Biochemist: The target is a polymerase nucleotidyl transferase domain-containing protein from Sulfolobaceae.

Target sequence: MEKVVENFVEKVKEKYEGKVTIVLFGSRARGDYWPSSDYDFMIFLERVEDKTKEAYEIYKLKRGFSADIIVLSKDELKDKIVEKMLEDKIVIYDGLGLFR

Starting nanobody, numbered sequentially along the chain: QVQLVETGGGLVQPGGSLRLSCTASGFTSGLGWMNWVRQAPGKGLEWLSGIMRDGRSTFYADSVKGRFTISRDNAKNTLYLQMNSLQPDDTAVYFCAKLFYFMFGNVSPRSGGGYWGQGTQVTVSS

Computed backbone of the complex, before any changes:
């Protein structure tokens, strides 16, 4: 994984004191990407009171690479659209224990 | 500045078709997850469809599945919605949106959550 992406992941883990699950999806998770392809992340939090604010705060941590970021509460993992989007996922960090 | 502009709305008879376009400008990176959302008169926002960056992974609300098709042209920064078999209940303002957050929450054009177009009116009437 590229260093700028690793730095982003570590900043997200620090922000939430490890109470976060970080999942890669899309072409990077399927393995059908070009080296210049953007990253697609789904980030689960224990609870989200203001999803717009939370997503913006996470976007501020991303530097030096292109990514799409979707923020969810852990309970939204049950949603069937979320399940379909994640069928070819790579779990980067599972601080909430959602994928054990 | 970042802009999303919808076009292609109008008046159509029941059973008819329309194709909406949404052109994005001012984004420094490519478009990621893109969405169509509508608001019928006197109703809340209804998420309709989403498409991932690759243009192949598409998702639909049950209310429009089989009738609507989302697509994108990344070279033109343009999102499309092909709407077939339109009925009076499809009358609404249609928005395209780039969201930082999954649509199933209470998101409005005024909340500042993501980037929204100004909308295009679709009216289905005989």
């Amino acid at each position: 994984m590229e260093k700028v992406v690793e730095n982003f992941v570590e900043k997200v883990k620090e922000k939430y004191e490890g109470k976060v699950t970080i999942v890669l999806f899309g072409s990077r998770a399927r393995g059908d990407y070009w080296p210049s392809s953007d990253y697609d992340f789904m980030i689960f939090l224990e609870r989200v009171e203001d999803k717009t604010k939370e997503a913006y705060e996470i976007y501020k941590l991303k530097r030096g690479f292109s990514a799409d970021i979707i923020v969810l509460s852990k309970d939204e993992l049950k949603d069937k659209i979320v399940e379909k989007m994640l069928e070819d996922k790579i779990v980067i960090y599972d601080g909430l224990g959602l994928f054990r | 500045q970042v802009q999303l502009v919808e076009t292609g709305g109008g008046l159509v008879q029941p059973g008819g078709s329309l194709r909406l376009s949404c052109t994005a400008s001012g984004f420094t990176s490519g478009l990621g997850w893109m969405n169509w959302v509508r608001q019928a008169p006197g109703k809340g926002l209804e998420w309709l469809s989403g498409i991932m960056r690759d243009g192949r992974s598409t998702f639909y609300a049950d209310s429009v599945k089989g009738r609507f098709t989302i697509s994108r042209d990344n070279a033109k920064n343009t999102l499309y919605l092909q709407m077939n078999s339109l009925q009076p209940d499809d009358t609404a303002v249609y928005f395209c949106a780039k969201l930082f957050y999954f649509m199933f929450g209470n998101v409005s054009p005024r909340s500042g959550g993501g980037y929204w177009g100004q909308g295009t009116q679709v009216t289905v009437s005989s």

All structures and binding outcomes here are computed, not measured.

Is a nanobody with aspartate 54 to proline, phenylalanine 59 to glutamate and phenylalanine 102 to asparagine likely to gain or lose affinity?

Structural biologist: Likely to lose a great deal. Originally, Asp54 forms a salt bridge with target Arg30, and both phenylalanines cover a hydrophobic patch around target Ile81 and Met85. No reliable pose emerges, but polar replacements probably suit that patch poorly.

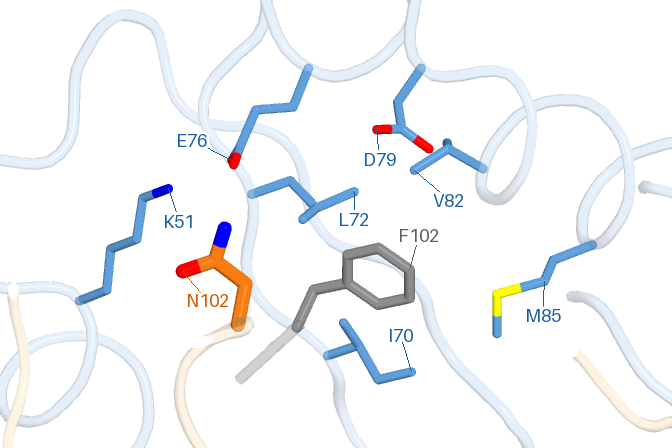
Phenylalanine 102 to asparagine, overlaid on the earlier pose near target Ile70, Leu72 and Met85, with the old side chain gray, the new orange and target residues blue. In every panel, a dashed line is a polar contact in that particular model; a bond that most other predictions lack is treated as absent in the text.

Biochemist: Is binding lower or higher after tryptophan 33 to glutamine and methionine 52 to phenylalanine?

Structural biologist: Lower, by prediction. Trp33 lies against target Ile70 and Met85, and Met52 against target Phe25. The new pose is uncertain, and either edit could disturb that packing.

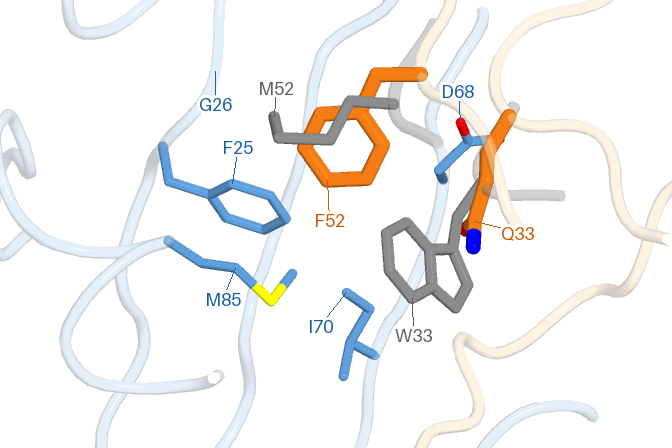
Methionine 52 to phenylalanine and tryptophan 33 to glutamine, near target Phe25, Ile70 and Met85.

Biochemist: With glycines 30 and 32 to lysine and phenylalanine 59 to leucine, does it bind more tightly or loosely?

Structural biologist: More loosely in the model, with no dependable pose. The glycines skim target Asp38 and Asp68, where lysines might not fit despite their complementary charge. Leucine may also cover less of the target helix beneath binder Phe59.

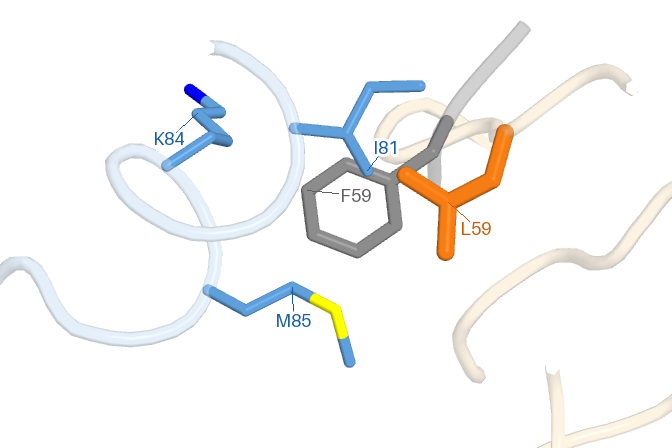
Phenylalanine 59 to leucine, beside target Ile81, Lys84 and Met85.

Biochemist: Does glycine 30 to serine give the target a stronger partner?

Structural biologist: Yes, a stronger predicted partner. Serine hydrogen-bonds to target Asp38, which glycine only grazes. That may explain the gain, although binder Phe102 loses contact with target Ile81. This becomes the working design.

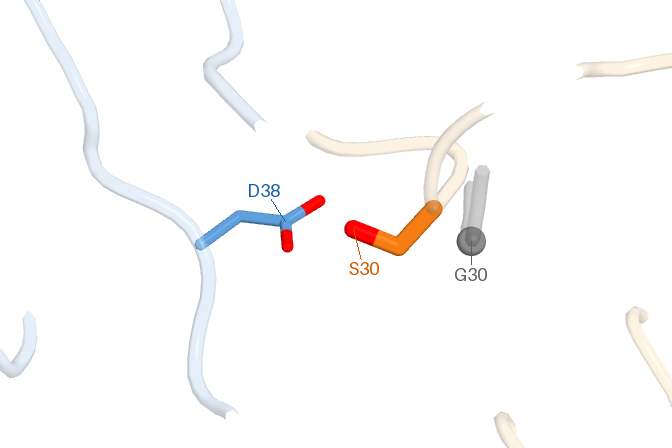
Glycine 30 to serine, beside target Asp38.

Biochemist: Does binding survive leucine 31 to glutamate intact?

Structural biologist: No, predicted binding weakens sharply. Leu31 has no persistent target contact and the variant's pose is unresolved, so contacts don't explain it. Repulsion from target Asp38 and Asp68 is one possibility.

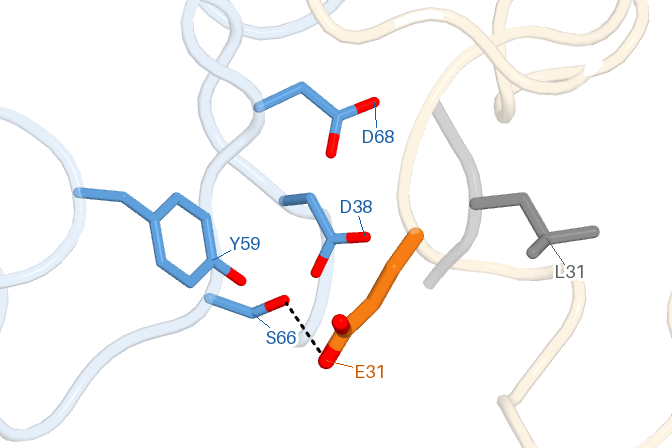
Leucine 31 to glutamate, near target Asp38 and Asp68.

Biochemist: Should methionine 52 to serine with phenylalanine 59 to tyrosine gain or lose affinity?

Structural biologist: It is likely to lose heavily. Met52 touches target Phe25 and Met85, which serine may be too short to reach, while tyrosine adds a hydroxyl near target Ile81. Without a trustworthy pose, both explanations are tentative.

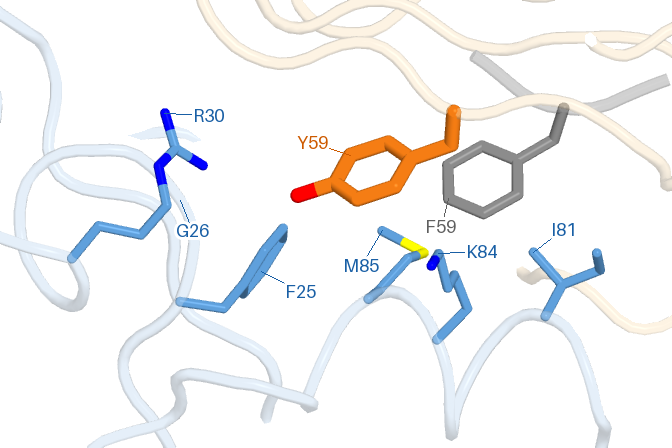
Phenylalanine 59 to tyrosine, near target Ile81, Lys84 and Met85.

Biochemist: Is binding lower or higher after serine 29 to phenylalanine and phenylalanine 59 to leucine?

Structural biologist: Much lower, as computed. The variant adds bulk where Ser29 brushes target Asp38 and Ser66, and removes the ring resting on target Ile81, Lys84 and Met85. It cannot be placed reliably, and either edit may be responsible.

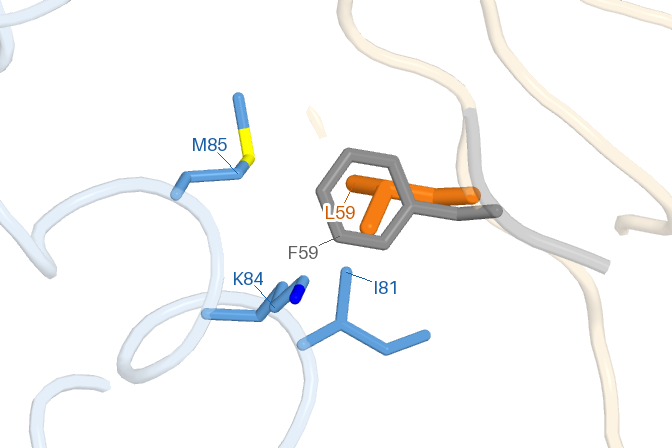
Phenylalanine 59 to leucine, with target Ile81, Lys84 and Met85.

Biochemist: Do phenylalanine 102 to isoleucine and glycine 105 to arginine make binding tighter or looser?

Structural biologist: Far tighter, the prediction says. Isoleucine keeps target Ile70, Leu72 and Met85, trading Met42 and Val82 for Ile81. It may fit the patch better, but Arg105 could contribute despite making no steady contact. Both edits join the working design.

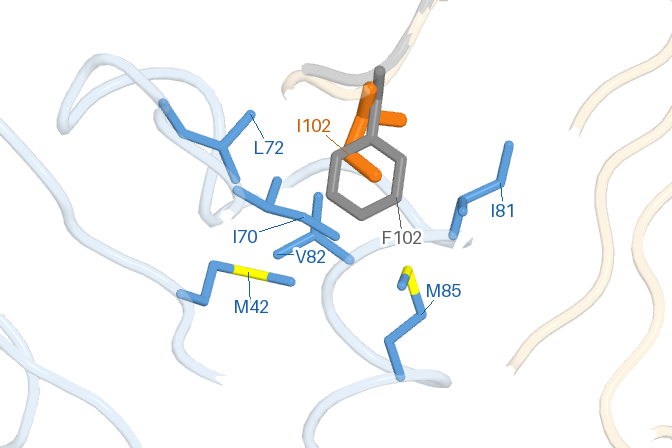
Phenylalanine 102 to isoleucine, among target Ile70, Leu72, Ile81 and Met85.

Biochemist: Do isoleucine 102 to leucine and tyrosine 115 to arginine make a stronger partner?

Structural biologist: No, a much weaker one is expected. Leucine gains target Val82 but loses Ile70 and Ile81, suggesting that branching matters. However, position 115 also loses its glancing contact with target Tyr56.

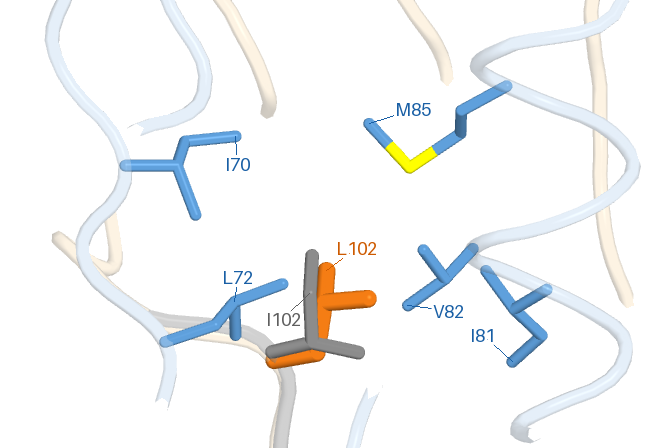
Isoleucine 102 to leucine, among target Ile70, Ile81 and Val82.

Biochemist: Does binding stay intact after arginine 53 to tyrosine?

Structural biologist: No, modelled binding falls steeply. Arginine forms salt bridges with target Asp38 and Asp40, whereas tyrosine merely rests against Asp38, and the pose shifts. A bulky neutral ring seems ill suited to this acidic spot.

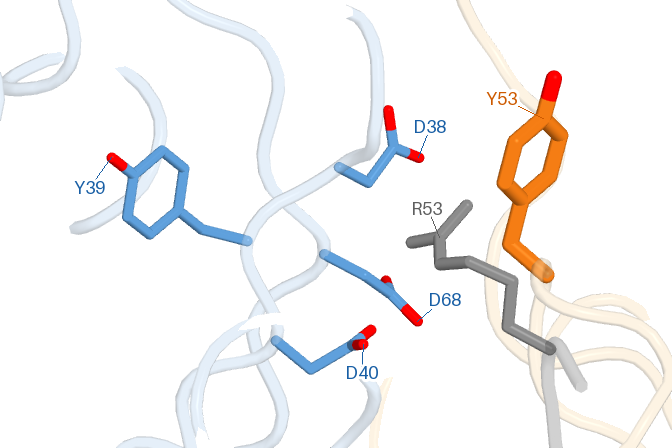
Arginine 53 to tyrosine, beside target Asp38 and Asp40.

Biochemist: Is phenylalanine 59 to valine likely to gain or lose affinity?

Structural biologist: Likely to lose a lot. Valine retains target Ile81 but no longer reaches Lys84 or Met85. As the only edit, it suggests that the ring's span across this helix matters.

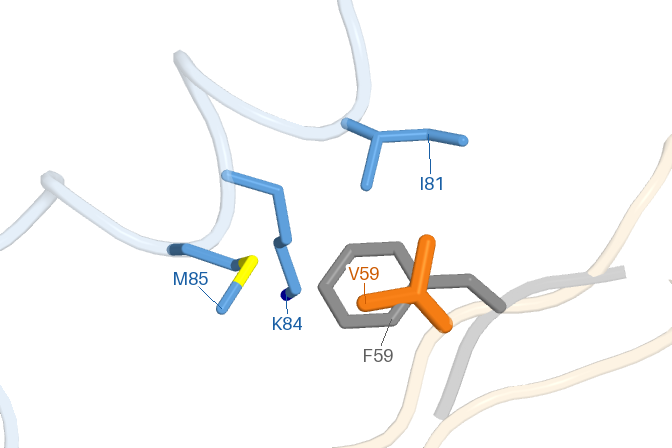
Phenylalanine 59 to valine, beside target Ile81, Lys84 and Met85.

Biochemist: Is binding lower or higher after serine 30 to alanine, arginine 53 to serine and glycine 112 to glutamine?

Structural biologist: Neither; it is predicted to be essentially the same. Ser53 replaces the salt bridges with a hydrogen bond to target Asp40, while Ala30 meets target Asp38 and Gln112 reaches target Lys51. These contacts may compensate for the arginine. The working design stays unchanged.

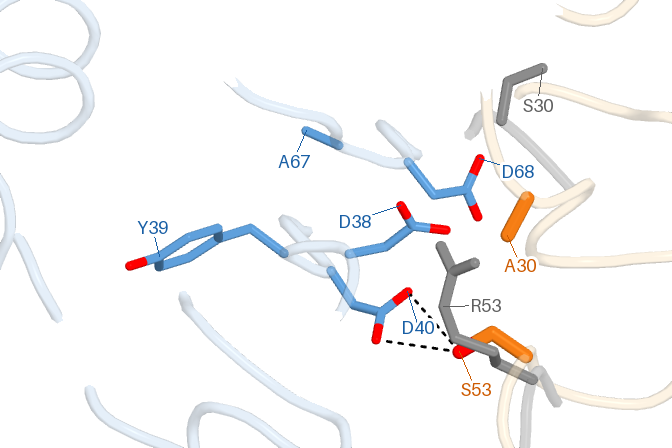
Arginine 53 to serine and serine 30 to alanine, near target Asp38 and Asp40.

Biochemist: With phenylalanine 100 to leucine and glycine 113 to phenylalanine, is binding tighter or looser?

Structural biologist: Far looser by prediction, with no settled pose. Phe100 sits against target Ala55 and Tyr56, and its backbone hydrogen-bonds to that of target Val71. Losing the ring could hurt, as could crowding target Thr52, which binder Gly113 skims.

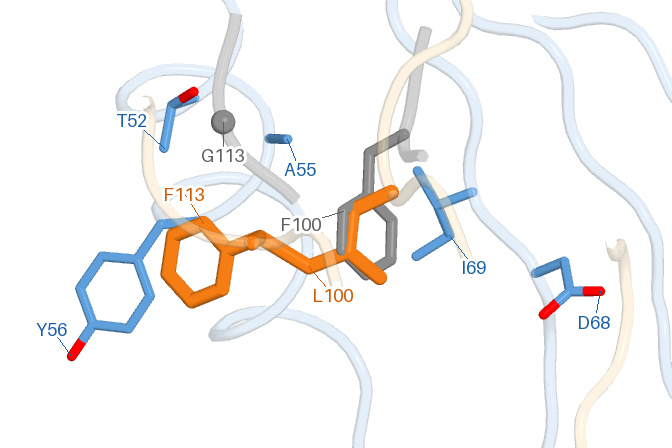
Phenylalanine 100 to leucine and glycine 113 to phenylalanine, near target Thr52, Ala55 and Tyr56.

Biochemist: Does serine 29 to leucine give a stronger partner?

Structural biologist: No, an equivalent one in the model. A hydrogen bond to target Ser66 gives way to packing against target Tyr59, apparently an even trade. The edit is not kept.

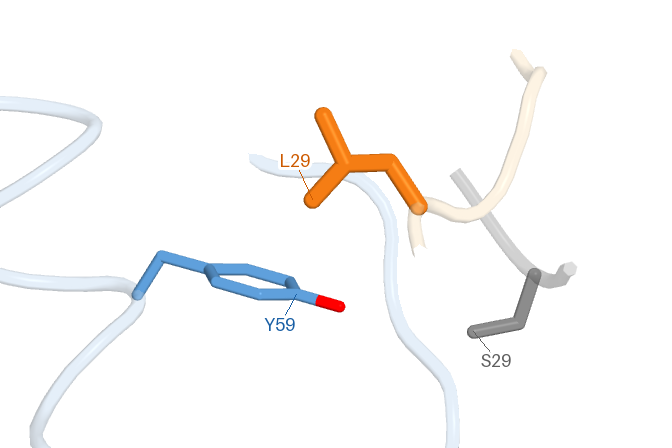
Serine 29 to leucine beside target Tyr59, with the old binder overlaid on the new pose.

Biochemist: Does binding survive tryptophan 33 to leucine, phenylalanine 59 to tyrosine and tyrosine 101 to phenylalanine intact?

Structural biologist: No, it is expected to weaken greatly. Positions 59 and 101 keep their partners, but Leu33 loses target Ile70, Ile81 and Met85, retaining only its backbone hydrogen bond to target Asp68. The pose shifts. The missing indole is a plausible cause, though not isolated here.

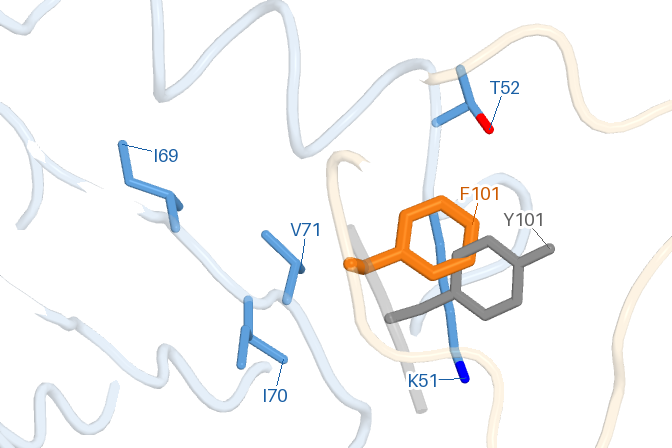
Tyrosine 101 to phenylalanine, near target Lys51 and Thr52.

Biochemist: Should serine 30 to threonine, phenylalanine 104 to alanine and glycine 112 to alanine gain or lose affinity?

Structural biologist: A gain is predicted. Thr30 still only grazes target Asp38, Ala104 gives up target Glu76, Asp79 and Val82, and Ala112 loses a backbone hydrogen bond to target Thr52. The contacts don't explain the improvement. All three edits enter the working design.

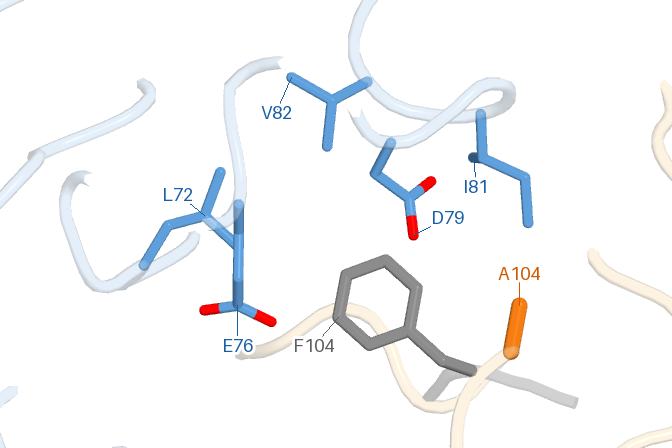
Phenylalanine 104 to alanine, near target Glu76, Asp79 and Val82.

Biochemist: Is binding lower or higher after phenylalanine 100 to lysine?

Structural biologist: Much lower, as computed, and the pose is uncertain. The ring lies on target Ala55, Tyr56 and Tyr59, a largely nonpolar surface that a flexible, charged lysine probably covers poorly.

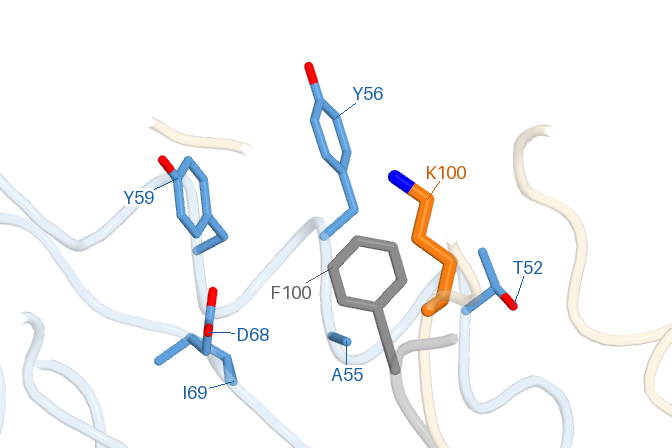
Phenylalanine 100 to lysine, beside target Ala55, Tyr56 and Tyr59.

Biochemist: With phenylalanine 59 to tyrosine, isoleucine 102 to leucine and arginine 105 to tyrosine, does it bind more tightly or loosely?

Structural biologist: Far more loosely, by prediction. Tyr59 keeps the same partners, Leu102 swaps target Ile81 for Val82, and position 105 still lacks steady contact. Elsewhere, binder Trp33 loses target Ile81, Met52 loses target Met85, and Arg53 loses its bridge to target Asp40. No single edit can be blamed.

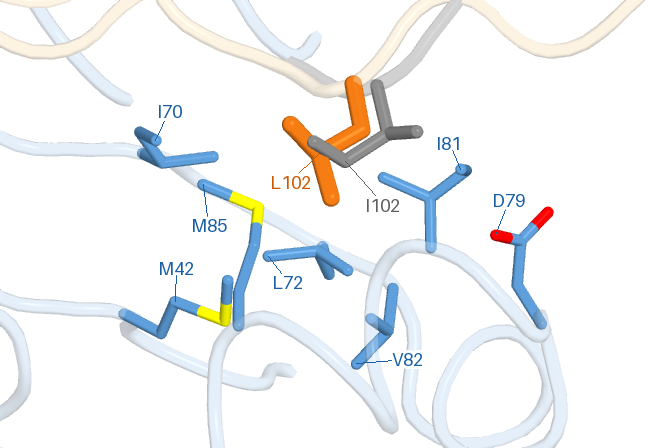
Isoleucine 102 to leucine, among target Ile70, Leu72, Ile81 and Val82.

Biochemist: Do tryptophan 33 to leucine, methionine 52 to serine and phenylalanine 59 to tyrosine make a stronger partner?

Structural biologist: No, a far weaker predicted partner. In a shifted pose, Leu33 and Tyr59 both leave target Ile81 and meet target Phe25, while Ser52 only brushes target Asp40. Shrinking two hydrophobic side chains may undermine the shared packing.

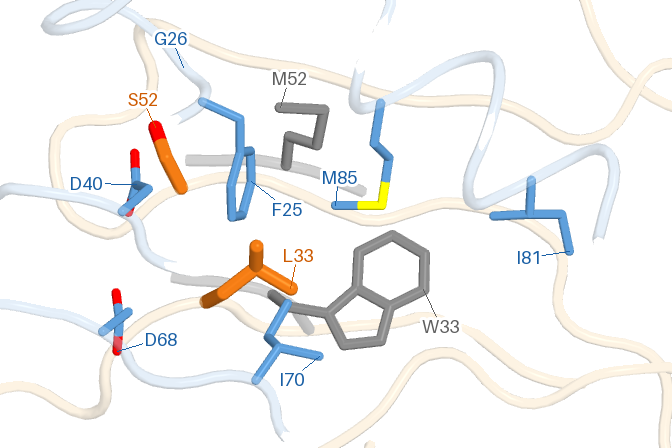
Tryptophan 33 to leucine and methionine 52 to serine, near target Phe25, Ile70 and Met85.

Biochemist: Which design ranks highest overall?

Structural biologist: The working design with Thr30, Ile102, Ala104, Arg105 and Ala112, predicted to bind far better than the start, with a confidently modelled interface.

Its sequence: QVQLVETGGGLVQPGGSLRLSCTASGFTSTLGWMNWVRQAPGKGLEWLSGIMRDGRSTFYADSVKGRFTISRDNAKNTLYLQMNSLQPDDTAVYFCAKLFYIMARNVSPRSAGGYWGQGTQVTVSS

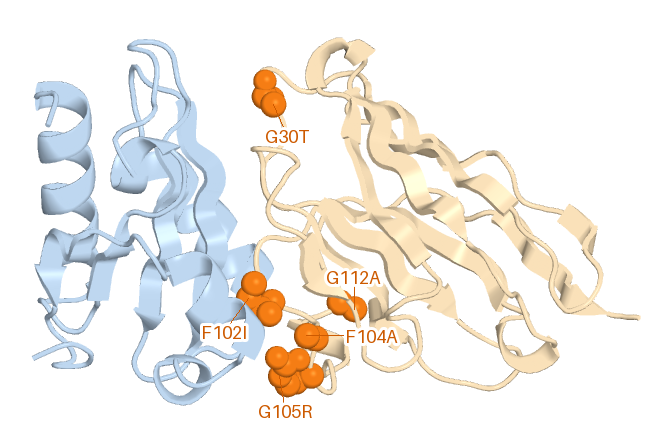
The final complex, target pale blue and binder pale orange, with side chains that differ from the start as orange spheres.

Biochemist: What does this target want from a binder?

Structural biologist: The predictions favor close hydrophobic cover of target Phe25, Ile70, Leu72, Ile81 and Met85. The binder supplies it with large rings at Trp33, Trp47 and Phe59, a long, flexible Met52 and a branched Ile102. They also favor an aromatic Phe100 against the target helix bearing Tyr56, with its backbone paired to target Val71.

Around that core, charges are complementary: binder Arg53 meets target Asp38 and Asp40, binder Asp54 meets target Arg30, and binder Lys98 meets target Asp68. Serine can stand in at binder position 53 alongside other edits. Position 30 does well with serine or threonine, and 104 needs no ring.

The clearest things to avoid in the binder are glutamate at 31, tyrosine at 53, valine at 59 and lysine at 100. Replacing Trp33 or Met52, or using tyrosine at 59 or leucine at 102, also accompanies weaker predicted binding, though that evidence comes only from combined edits.